Target, a DUF3892 domain-containing protein from Bacillota: MEKEQFVAVRRNSDGDLIAFKSNTGKEYDYETAKELCEQGLISNAQTFKGKGGGTYIRGIVDGDKDNNLSNLPTF

Starting antibody Fv, numbered sequentially along each chain: VH: EVQLVESGGGLVQPGGSLRLSCAASGFTFSKFPMNWVRQAPGKGLEWVSWILGKAEIQYYADSVKGRFTISRDNAKNSLSLQMNSLRDEDTAVYYCARRPSYRGDGGMEVWGQGTTVTVSS VL: DIQMTQSPSSVSASVGDRVTITCRASQGISDYLAWYQQKPGKAPKFLIYAASSLDSGVPSRFSGSGSGTDFTLTISSLQPEDFATYYCLQDYSILLTFGGGTKVEIK

This is the structural model for those sequences.
């Protein structure tokens, strides 16, 4: 069974990522997407801790600069 | 005082159905993925299914896919396993088990005491 | 599916013995390997995660090692309460699999 991959994002008016679309067609709000990443179920994204101690989603960096989630199409 | 308590086991004929429940307490249920694991008499442990805490995504072992449905009710702190088209080989003690909220923290850290399902003519 | 081959299937040992149990994965699983102890009529007890990290309260005579495909659980000096069946579990894959178990018996 293959991991899902984020293929599109939605942003709020401040540019923050607020939702994700999977290659399966499923759409996830931020908190649900975060759970998937925490469980290692998303092939191109992971979680990290921000300055305030919160957990956030970012692209997996494997030496490829094009893995930035902000570069994905919007939906 | 994290606690998981299974119920709903019993005797059922082949082809029948049974619904297991697992009551959770002592932790924020929706933060944790949950598992069902079974053990046939005299045999080893077999993973059956797991469900994410928030996402409506479930995974199944091939041996039960299409016959069993895992579900949860986060408002009631309960996990369920609907078992249909039961077979003799489904006879086992069924455990619910909590998965860590972060994958890197290991396997199934908290277990219930199990409920017994017997499938017999 | 990732197969977990556990050996031996059983071992007879005396109090004080060093016991080593192995698990082999059919493909690389990094360090996503856990160990469990189970006594008859009881639920499994969590011992080790991430191949080598002891769960809270697990005695230091238990240790785990390995990465990739080959993993070991070692009990450095067997105690009476350690007679049990031990299982490995891989959680690298979305589909989890246990090893077949190793029964540690009194000699």
């Amino acid at each position: 069974m293959e991991k899902e991959q984020f293929v599109a994002v939605r942003r709020n008016s401040d540019g923050d990522l607020i939702a994700f679309k999977s290659n399966t067609g499923k759409e996830y709000d931020y908190e649900t997407a975060k759970e998937l990443c925490e469980q290692g179920l998303i092939s191109n994204a992971q979680t990290f801790k921000g300055k305030g101690g919160g957990t956030y989603i970012r692209g997996i960096v494997d030496g490829d600069k094009d893995n930035n989630l902000s570069n994905l199409p919007t939906f | 005082e994290v606690q998981l308590v299974e119920s709903g086991g019993g005797l059922v004929q082949p082809g029948g159905s049974l619904r297991l429940s697992c009551a959770a307490s002592g932790f924020t249920f929706s933060k944790f993925p949950m598992n069902w694991v079974r053990q046939a008499p005299g045999k080893g442990l077999e993973w059956v299914s797991w469900i994410l805490g928030k996402a409506e995504i479930q995974y199944y072992a091939d041996s039960v896919k299409g016959r069993f449905t895992i579900s949860r009710d986060n408002a009631k702190n309960s996990l369920s396993l609907q078992m249909n088209s039961l077979r003799d080989e489904d006879t086992a003690v069924y455990y619910c088990a909590r998965r860590p909220s972060y994958r890197g923290d290991g396997g199934m850290e908290v277990w219930g005491q199990g409920t017994t399902v017997t499938v017999s003519s | 599916d990732i197969q977990m081959t556990q050996s031996p299937s059983s071992v007879s040992a005396s109090v004080g013995d060093r016991v080593t149990i192995t698990c082999r994965a059919s493909q690389g699983i990094s360090d996503y390997l856990a160990w469990y102890q189970q006594k008859p009529g009881k639920a499994p007890k969590f011992l080790i995660y991430a191949a080598s990290s002891l769960d809270s309260g697990v005695p230091s005579r238990f240790s785990g090692s390995g990465s990739g495909t080959d993993f070991t659980l070692t009990i450095s000096s067997l105690q009476p309460e350690d007679f049990a069946t031990y299982y490995c579990l891989q959680d690298y894959s979305i589909l989890l699999t246990f090893g077949g178990g190793t029964k540690v018996e009194i000699k």

All structures and outcomes here are model predictions, untested by experiment.

## Candidate 1

The starting design is the first reference, and the edits are heavy-chain P33→L/S101→Y. P33 in CDR-H1 rests against target Q39, and S101 in CDR-H3 hydrogen-bonds to that residue through its backbone. The modelled interaction gets weaker. The pose shifts: L33 still meets Q39, but Y101 bonds to target E38 instead, and heavy-chain L52 leaves target Q39 and L41. Either larger side chain could be responsible.

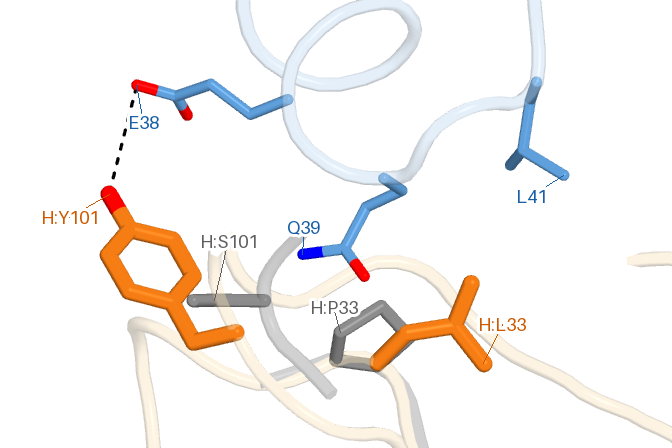
Heavy-chain P33→L/S101→Y near target E38, Q39 and L41, with the old binder overlaid on the new pose (old side chains gray, new orange, target blue). Throughout, dashed lines are the polar contacts of just the one model drawn; the text goes by what most predictions agree on, which may be fewer bonds.

## Candidate 2

Heavy-chain Y59→P replaces a CDR-H2 ring lying against target M1 and L41. This is predicted to destabilize the complex. Proline makes no lasting target contact, and heavy-chain A55 loses its backbone hydrogen bond to target E35. Lost hydrophobic packing and a constrained backbone may both contribute.

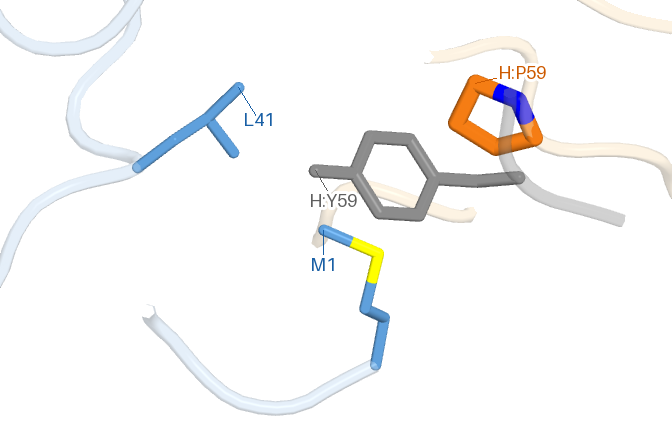
Heavy-chain Y59→P with target M1 and L41.

## Candidate 3

Heavy-chain S101→Y alone changes a residue whose backbone bonds to target Q39. The result is a weaker modelled interaction. Y101 keeps the bond and adds packing against target E38, so the contacts do not explain the loss.

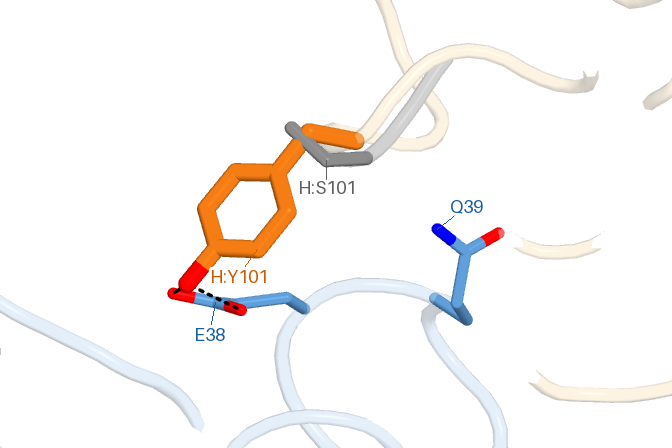
Heavy-chain S101→Y beside target E38 and Q39.

## Candidate 4

The edits are heavy-chain K54→R/light-chain D91→F. K54 in CDR-H2 makes a backbone hydrogen bond to target E35, while D91 in CDR-L3 has no persistent target contact. Together they are predicted to stabilize the complex, and both enter the reference. R54 keeps the bond and also lies against target E31 and T32, although heavy-chain W50 and Y59 lose some packing. Arginine's broad, positive end may suit this acidic helix, but neither edit can be credited separately.

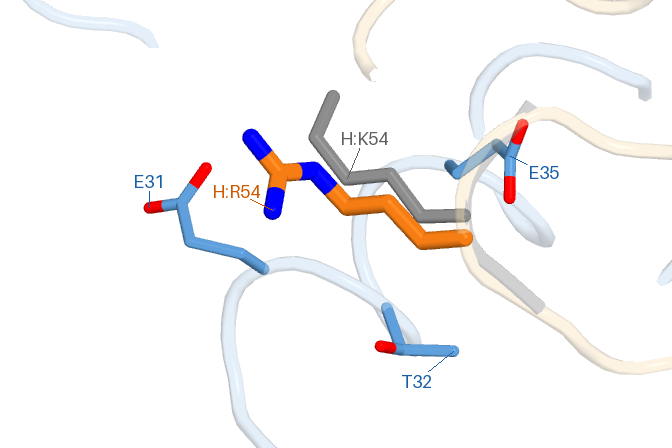
Heavy-chain K54→R with target E31, T32 and E35.

## Candidate 5

Heavy-chain L52→N/G53→Y alters CDR-H2, where L52 sits against target E35, Q39 and L41 and the G53 backbone bonds to E35. The modelled interaction gets much weaker, and no reliable pose emerges. Polar asparagine may be a poor substitute for leucine's packing, or tyrosine may disrupt a turn that needs glycine.

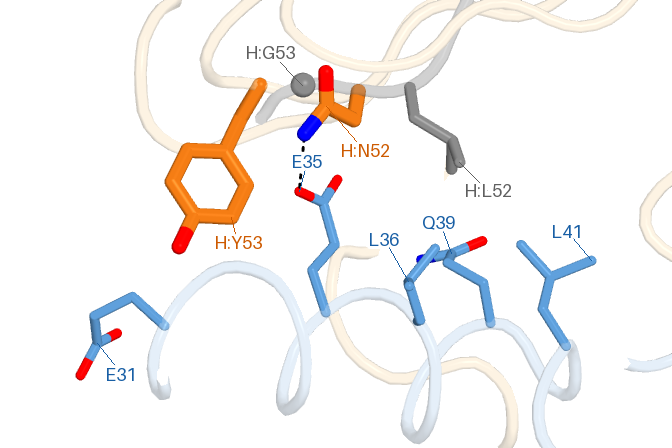
Heavy-chain L52→N/G53→Y with target E31, E35, L36, Q39 and L41.

## Candidate 6

Heavy-chain S101→Y is applied to the updated reference, where the serine backbone still bonds to target Q39. The edit is predicted to destabilize the complex. Y101 retains that bond and touches target E38, while CDR-H2 gains packing on target L36 and L41. Extra contacts need not improve a design; perhaps the ring strains its loop.

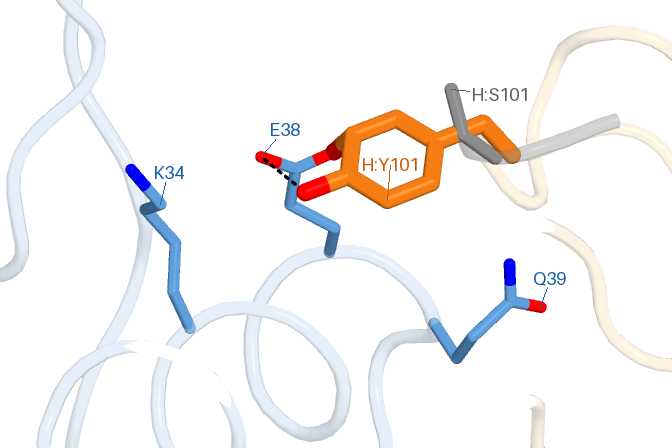
Heavy-chain S101→Y near target K34, E38 and Q39.

## Candidate 7

Heavy-chain S30→D adds negative charge at a CDR-H1 position with no lasting target contact. The modelled interaction is essentially unchanged, and the reference keeps serine. Aspartate also stays clear of the target, which probably explains the tolerance.

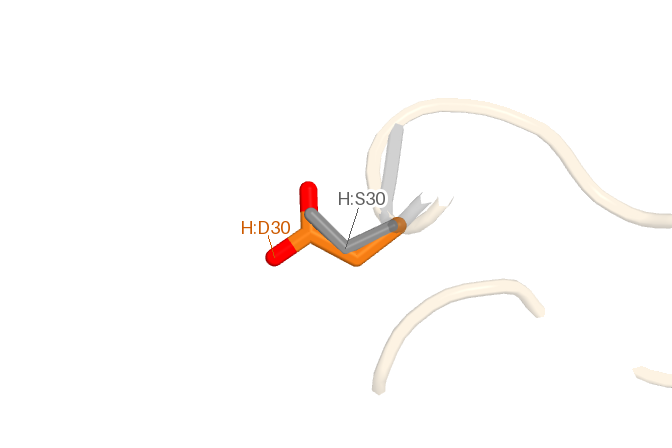
Heavy-chain S30→D, with no target residue close enough to draw.

## Candidate 8

Light-chain D31→N removes a CDR-L1 charge that has no regular partner on the target. The modelled interaction weakens. N31 finds no partner either. Heavy-chain R54 loses target T32 while heavy-chain W50 and Y59 regain packing, a mixed picture that leaves the cause unclear.

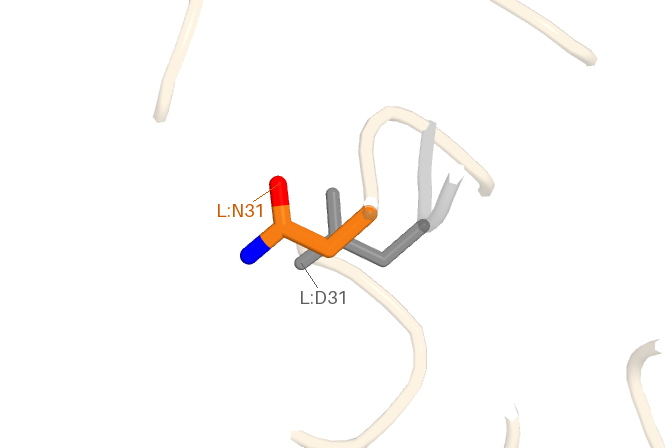
Light-chain D31→N, with no target residue within drawing range.

## Candidate 9

Heavy-chain R99→N shortens a CDR-H3 side chain that hydrogen-bonds to target Q39. The prediction is a less stable complex. N99 is probably too short to reach, and heavy-chain L52 also loses Q39. A new bond from heavy-chain R103 to the Q39 backbone apparently does not compensate.

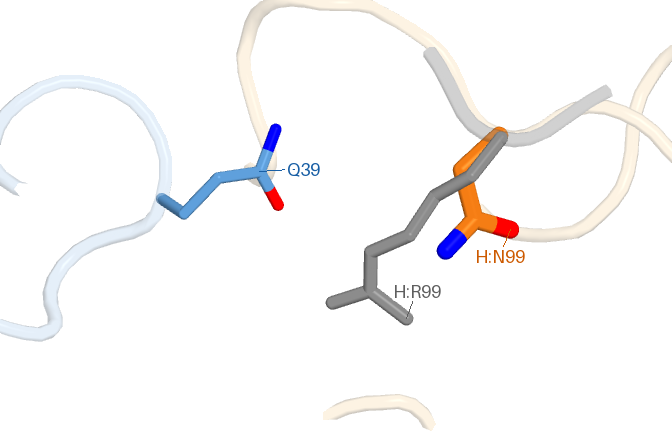
Heavy-chain R99→N with target Q39.

## Candidate 10

Heavy-chain L52→K/R54→K replaces the leucine against target E35, Q39 and L41 and the arginine that meets target E31, T32 and E35. The pair is predicted to destabilize the complex greatly, leaving no dependable pose. Since the starting design accommodates K54, suspicion falls on K52, which puts a charge at a partly hydrophobic contact, though that edit is not isolated.

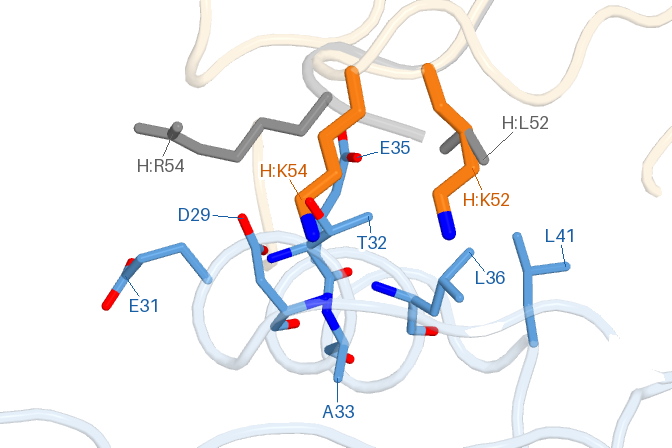
Heavy-chain L52→K/R54→K overlaid on the earlier pose, near target residues including E31, T32, E35 and L41.

## Candidate 11

Heavy-chain R103→G changes a CDR-H3 residue that leans on target Q39 and shares a backbone-to-backbone hydrogen bond with target E38. A far weaker modelled interaction follows. Glycine preserves the bond but loses the packing. That loss, greater loop flexibility and less positive charge near an acidic surface are all plausible causes.

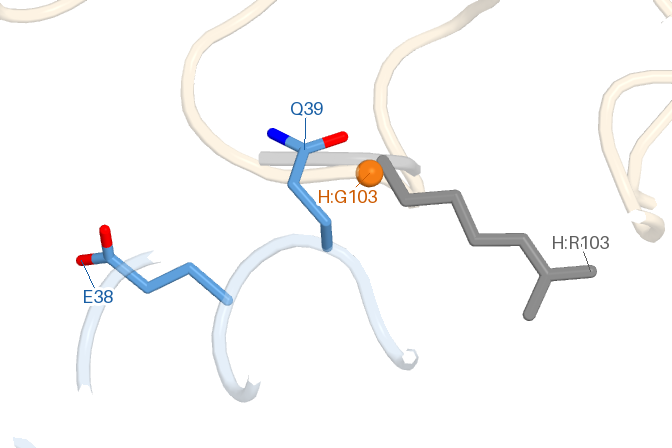
Heavy-chain R103→G beside target E38 and Q39.

## Candidate 12

The edits are heavy-chain A55→S/light-chain Y32→E. A55 in CDR-H2 touches target L36 and bonds through its backbone to target E35; Y32 in CDR-L1 has no stable target contact. The modelled interaction gets weaker. S55 adds a side-chain bond to E35 and trades L36 for target T32, while heavy-chain R54 loses target E31 and T32. Either this rearrangement or the added negative charge could be costly.

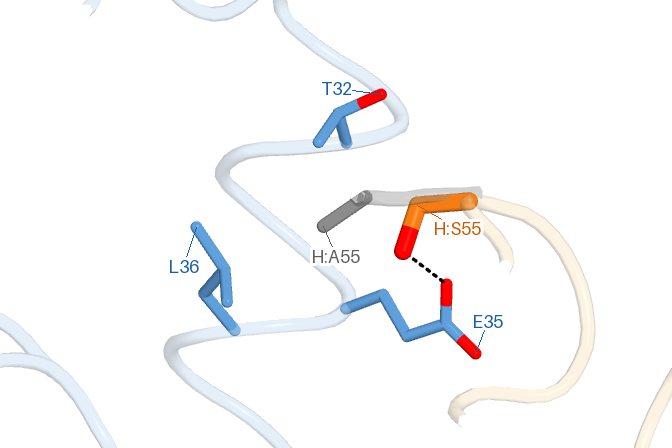
Heavy-chain A55→S with target T32, E35 and L36.

## Candidate 13

Heavy-chain P33→L, now alone, replaces the proline against target Q39. It is predicted to destabilize the complex severely. Leucine still touches Q39, but backbone bonds disappear from heavy-chain A55 to target E35 and from heavy-chain P100 and S101 to Q39. Compact proline likely lets both neighboring loops sit close to the helix.

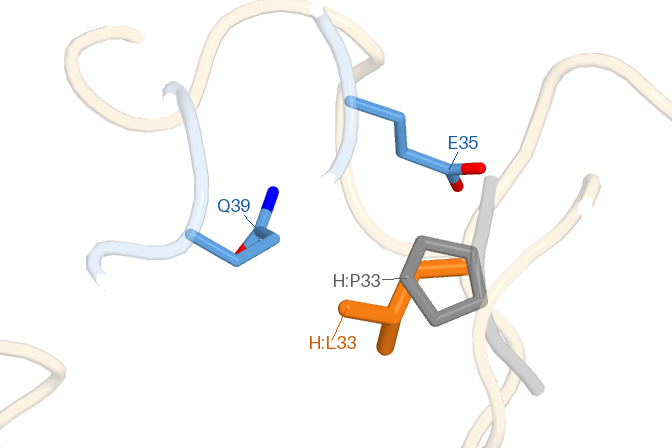
Heavy-chain P33→L near target E35 and Q39.

## Candidate 14

Light-chain I94→V trims a CDR-L3 side chain that contacts target M1 and L41. The modelled interaction gets stronger, and this candidate becomes the reference. V94 keeps M1 but no longer reaches L41. A smaller hydrophobic group may fit more comfortably, although the contacts alone do not explain the gain.

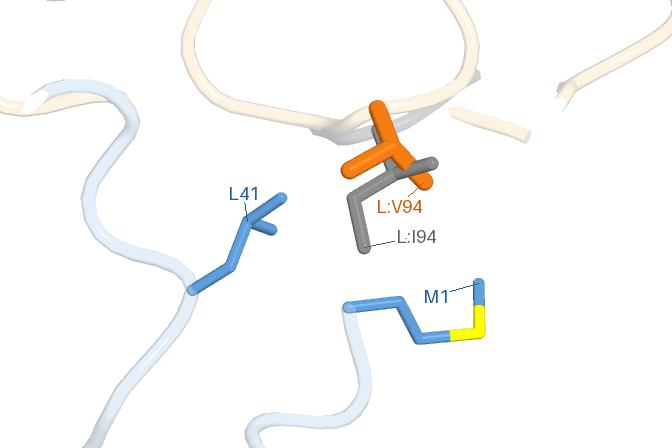
Light-chain I94→V with target M1 and L41.

## Candidate 15

Heavy-chain S30→D/S101→Y replaces two serines, the first without a target partner and the second backbone-bonded to target Q39. The complex is predicted to lose stability. D30 remains unengaged and Y101 keeps its bond, but heavy-chain R103 loses its backbone bond to target E38. The earlier single edits point to tyrosine as the likelier cause.

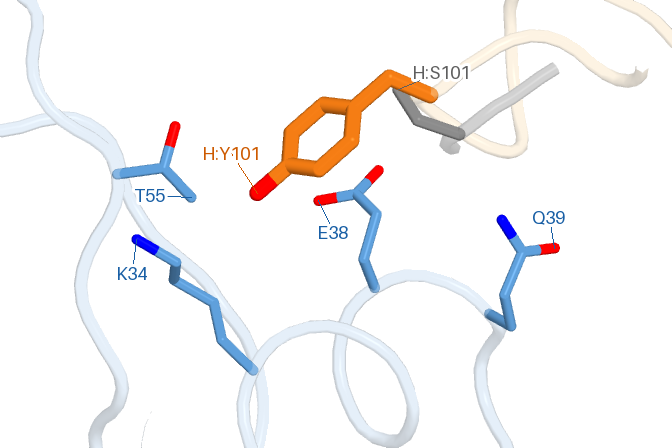
Heavy-chain S101→Y near target K34, E38, Q39 and T55.

## Candidate 16

Heavy-chain A55→S/M108→L changes the alanine at target E35 and L36, along with a CDR-H3 methionine that has no sustained target contact. The modelled interaction comes out weaker. L108 stays off the target. As in candidate 12, S55 gains a bond to E35 and exchanges L36 for target T32, while heavy-chain R54 leaves target E31 and T32. The repetition suggests serine disturbs this loop's packing, though it is never tested alone.

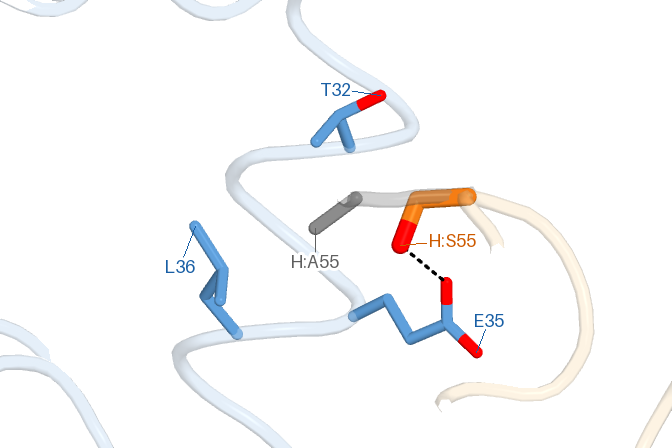
Heavy-chain A55→S beside target T32, E35 and L36.

## Candidate 17

Heavy-chain P33→L/Y102→L replaces the proline against target Q39 and a CDR-H3 tyrosine that only grazes target E38 and Q39. A large destabilization is predicted. In a shifted pose, L33 meets Q39, L102 meets E38, and heavy-chain R54 forms a salt bridge with target D29. However, heavy-chain A55 loses target E35 and L36, and heavy-chain L52 loses target L41. Given candidate 13, P33→L could be enough to explain the outcome.

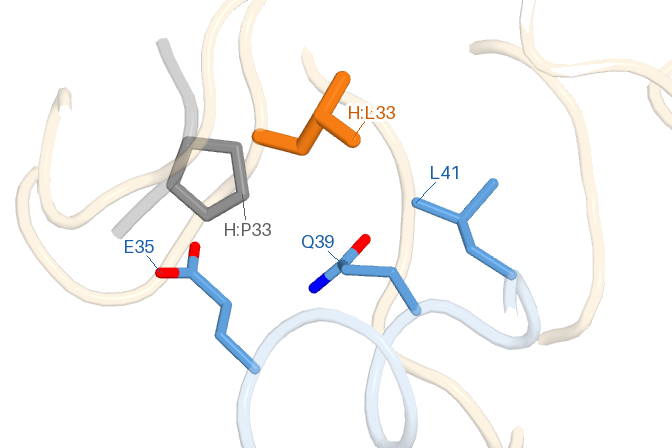
Heavy-chain P33→L with target E35, Q39 and L41.

## Final design

Candidate 14 is the best overall, carrying heavy-chain K54→R and light-chain D91→F/I94→V. Its modelled interaction is much stronger than the starting design's, and its interface is confidently predicted.

Final sequence: VH: EVQLVESGGGLVQPGGSLRLSCAASGFTFSKFPMNWVRQAPGKGLEWVSWILGRAEIQYYADSVKGRFTISRDNAKNSLSLQMNSLRDEDTAVYYCARRPSYRGDGGMEVWGQGTTVTVSS VL: DIQMTQSPSSVSASVGDRVTITCRASQGISDYLAWYQQKPGKAPKFLIYAASSLDSGVPSRFSGSGSGTDFTLTISSLQPEDFATYYCLQFYSVLLTFGGGTKVEIK

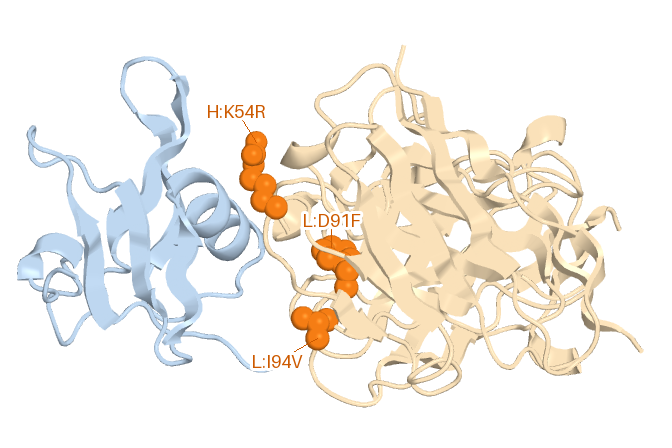
The final complex, with the target pale blue, the binder pale orange and side chains that differ from the start as orange spheres.

## What the target wants

The predictions favor heavy-chain loops whose backbones sit close to the target helix bearing E35, E38 and Q39. In CDR-H2, the backbones of G53, R54 and A55 bond to target E35. The preferred combination has hydrophobic L52 against target L41, glycine at 53, arginine over target E31 and T32, and small, nonpolar A55 against target L36.

Around target Q39, the favored heavy-chain residues are compact P33, a long hydrogen-bond donor in R99, and backbone-bonding P100 and S101. Heavy-chain R103 adds side-chain packing there and a backbone bond to target E38. At light-chain 94, beside target M1, valine is preferred to isoleucine.

On the heavy chain, the predictions argue against bulk at 33 or 101, shortening R99 or R103, and proline at 59. Paired edits also cast doubt on polar residues at 52 or 55 and a large residue at 53. Light-chain D31 appears worth keeping despite its lack of direct contact. Above all, they disfavor gaining new contacts at the expense of the backbone bonds to target E35 and Q39.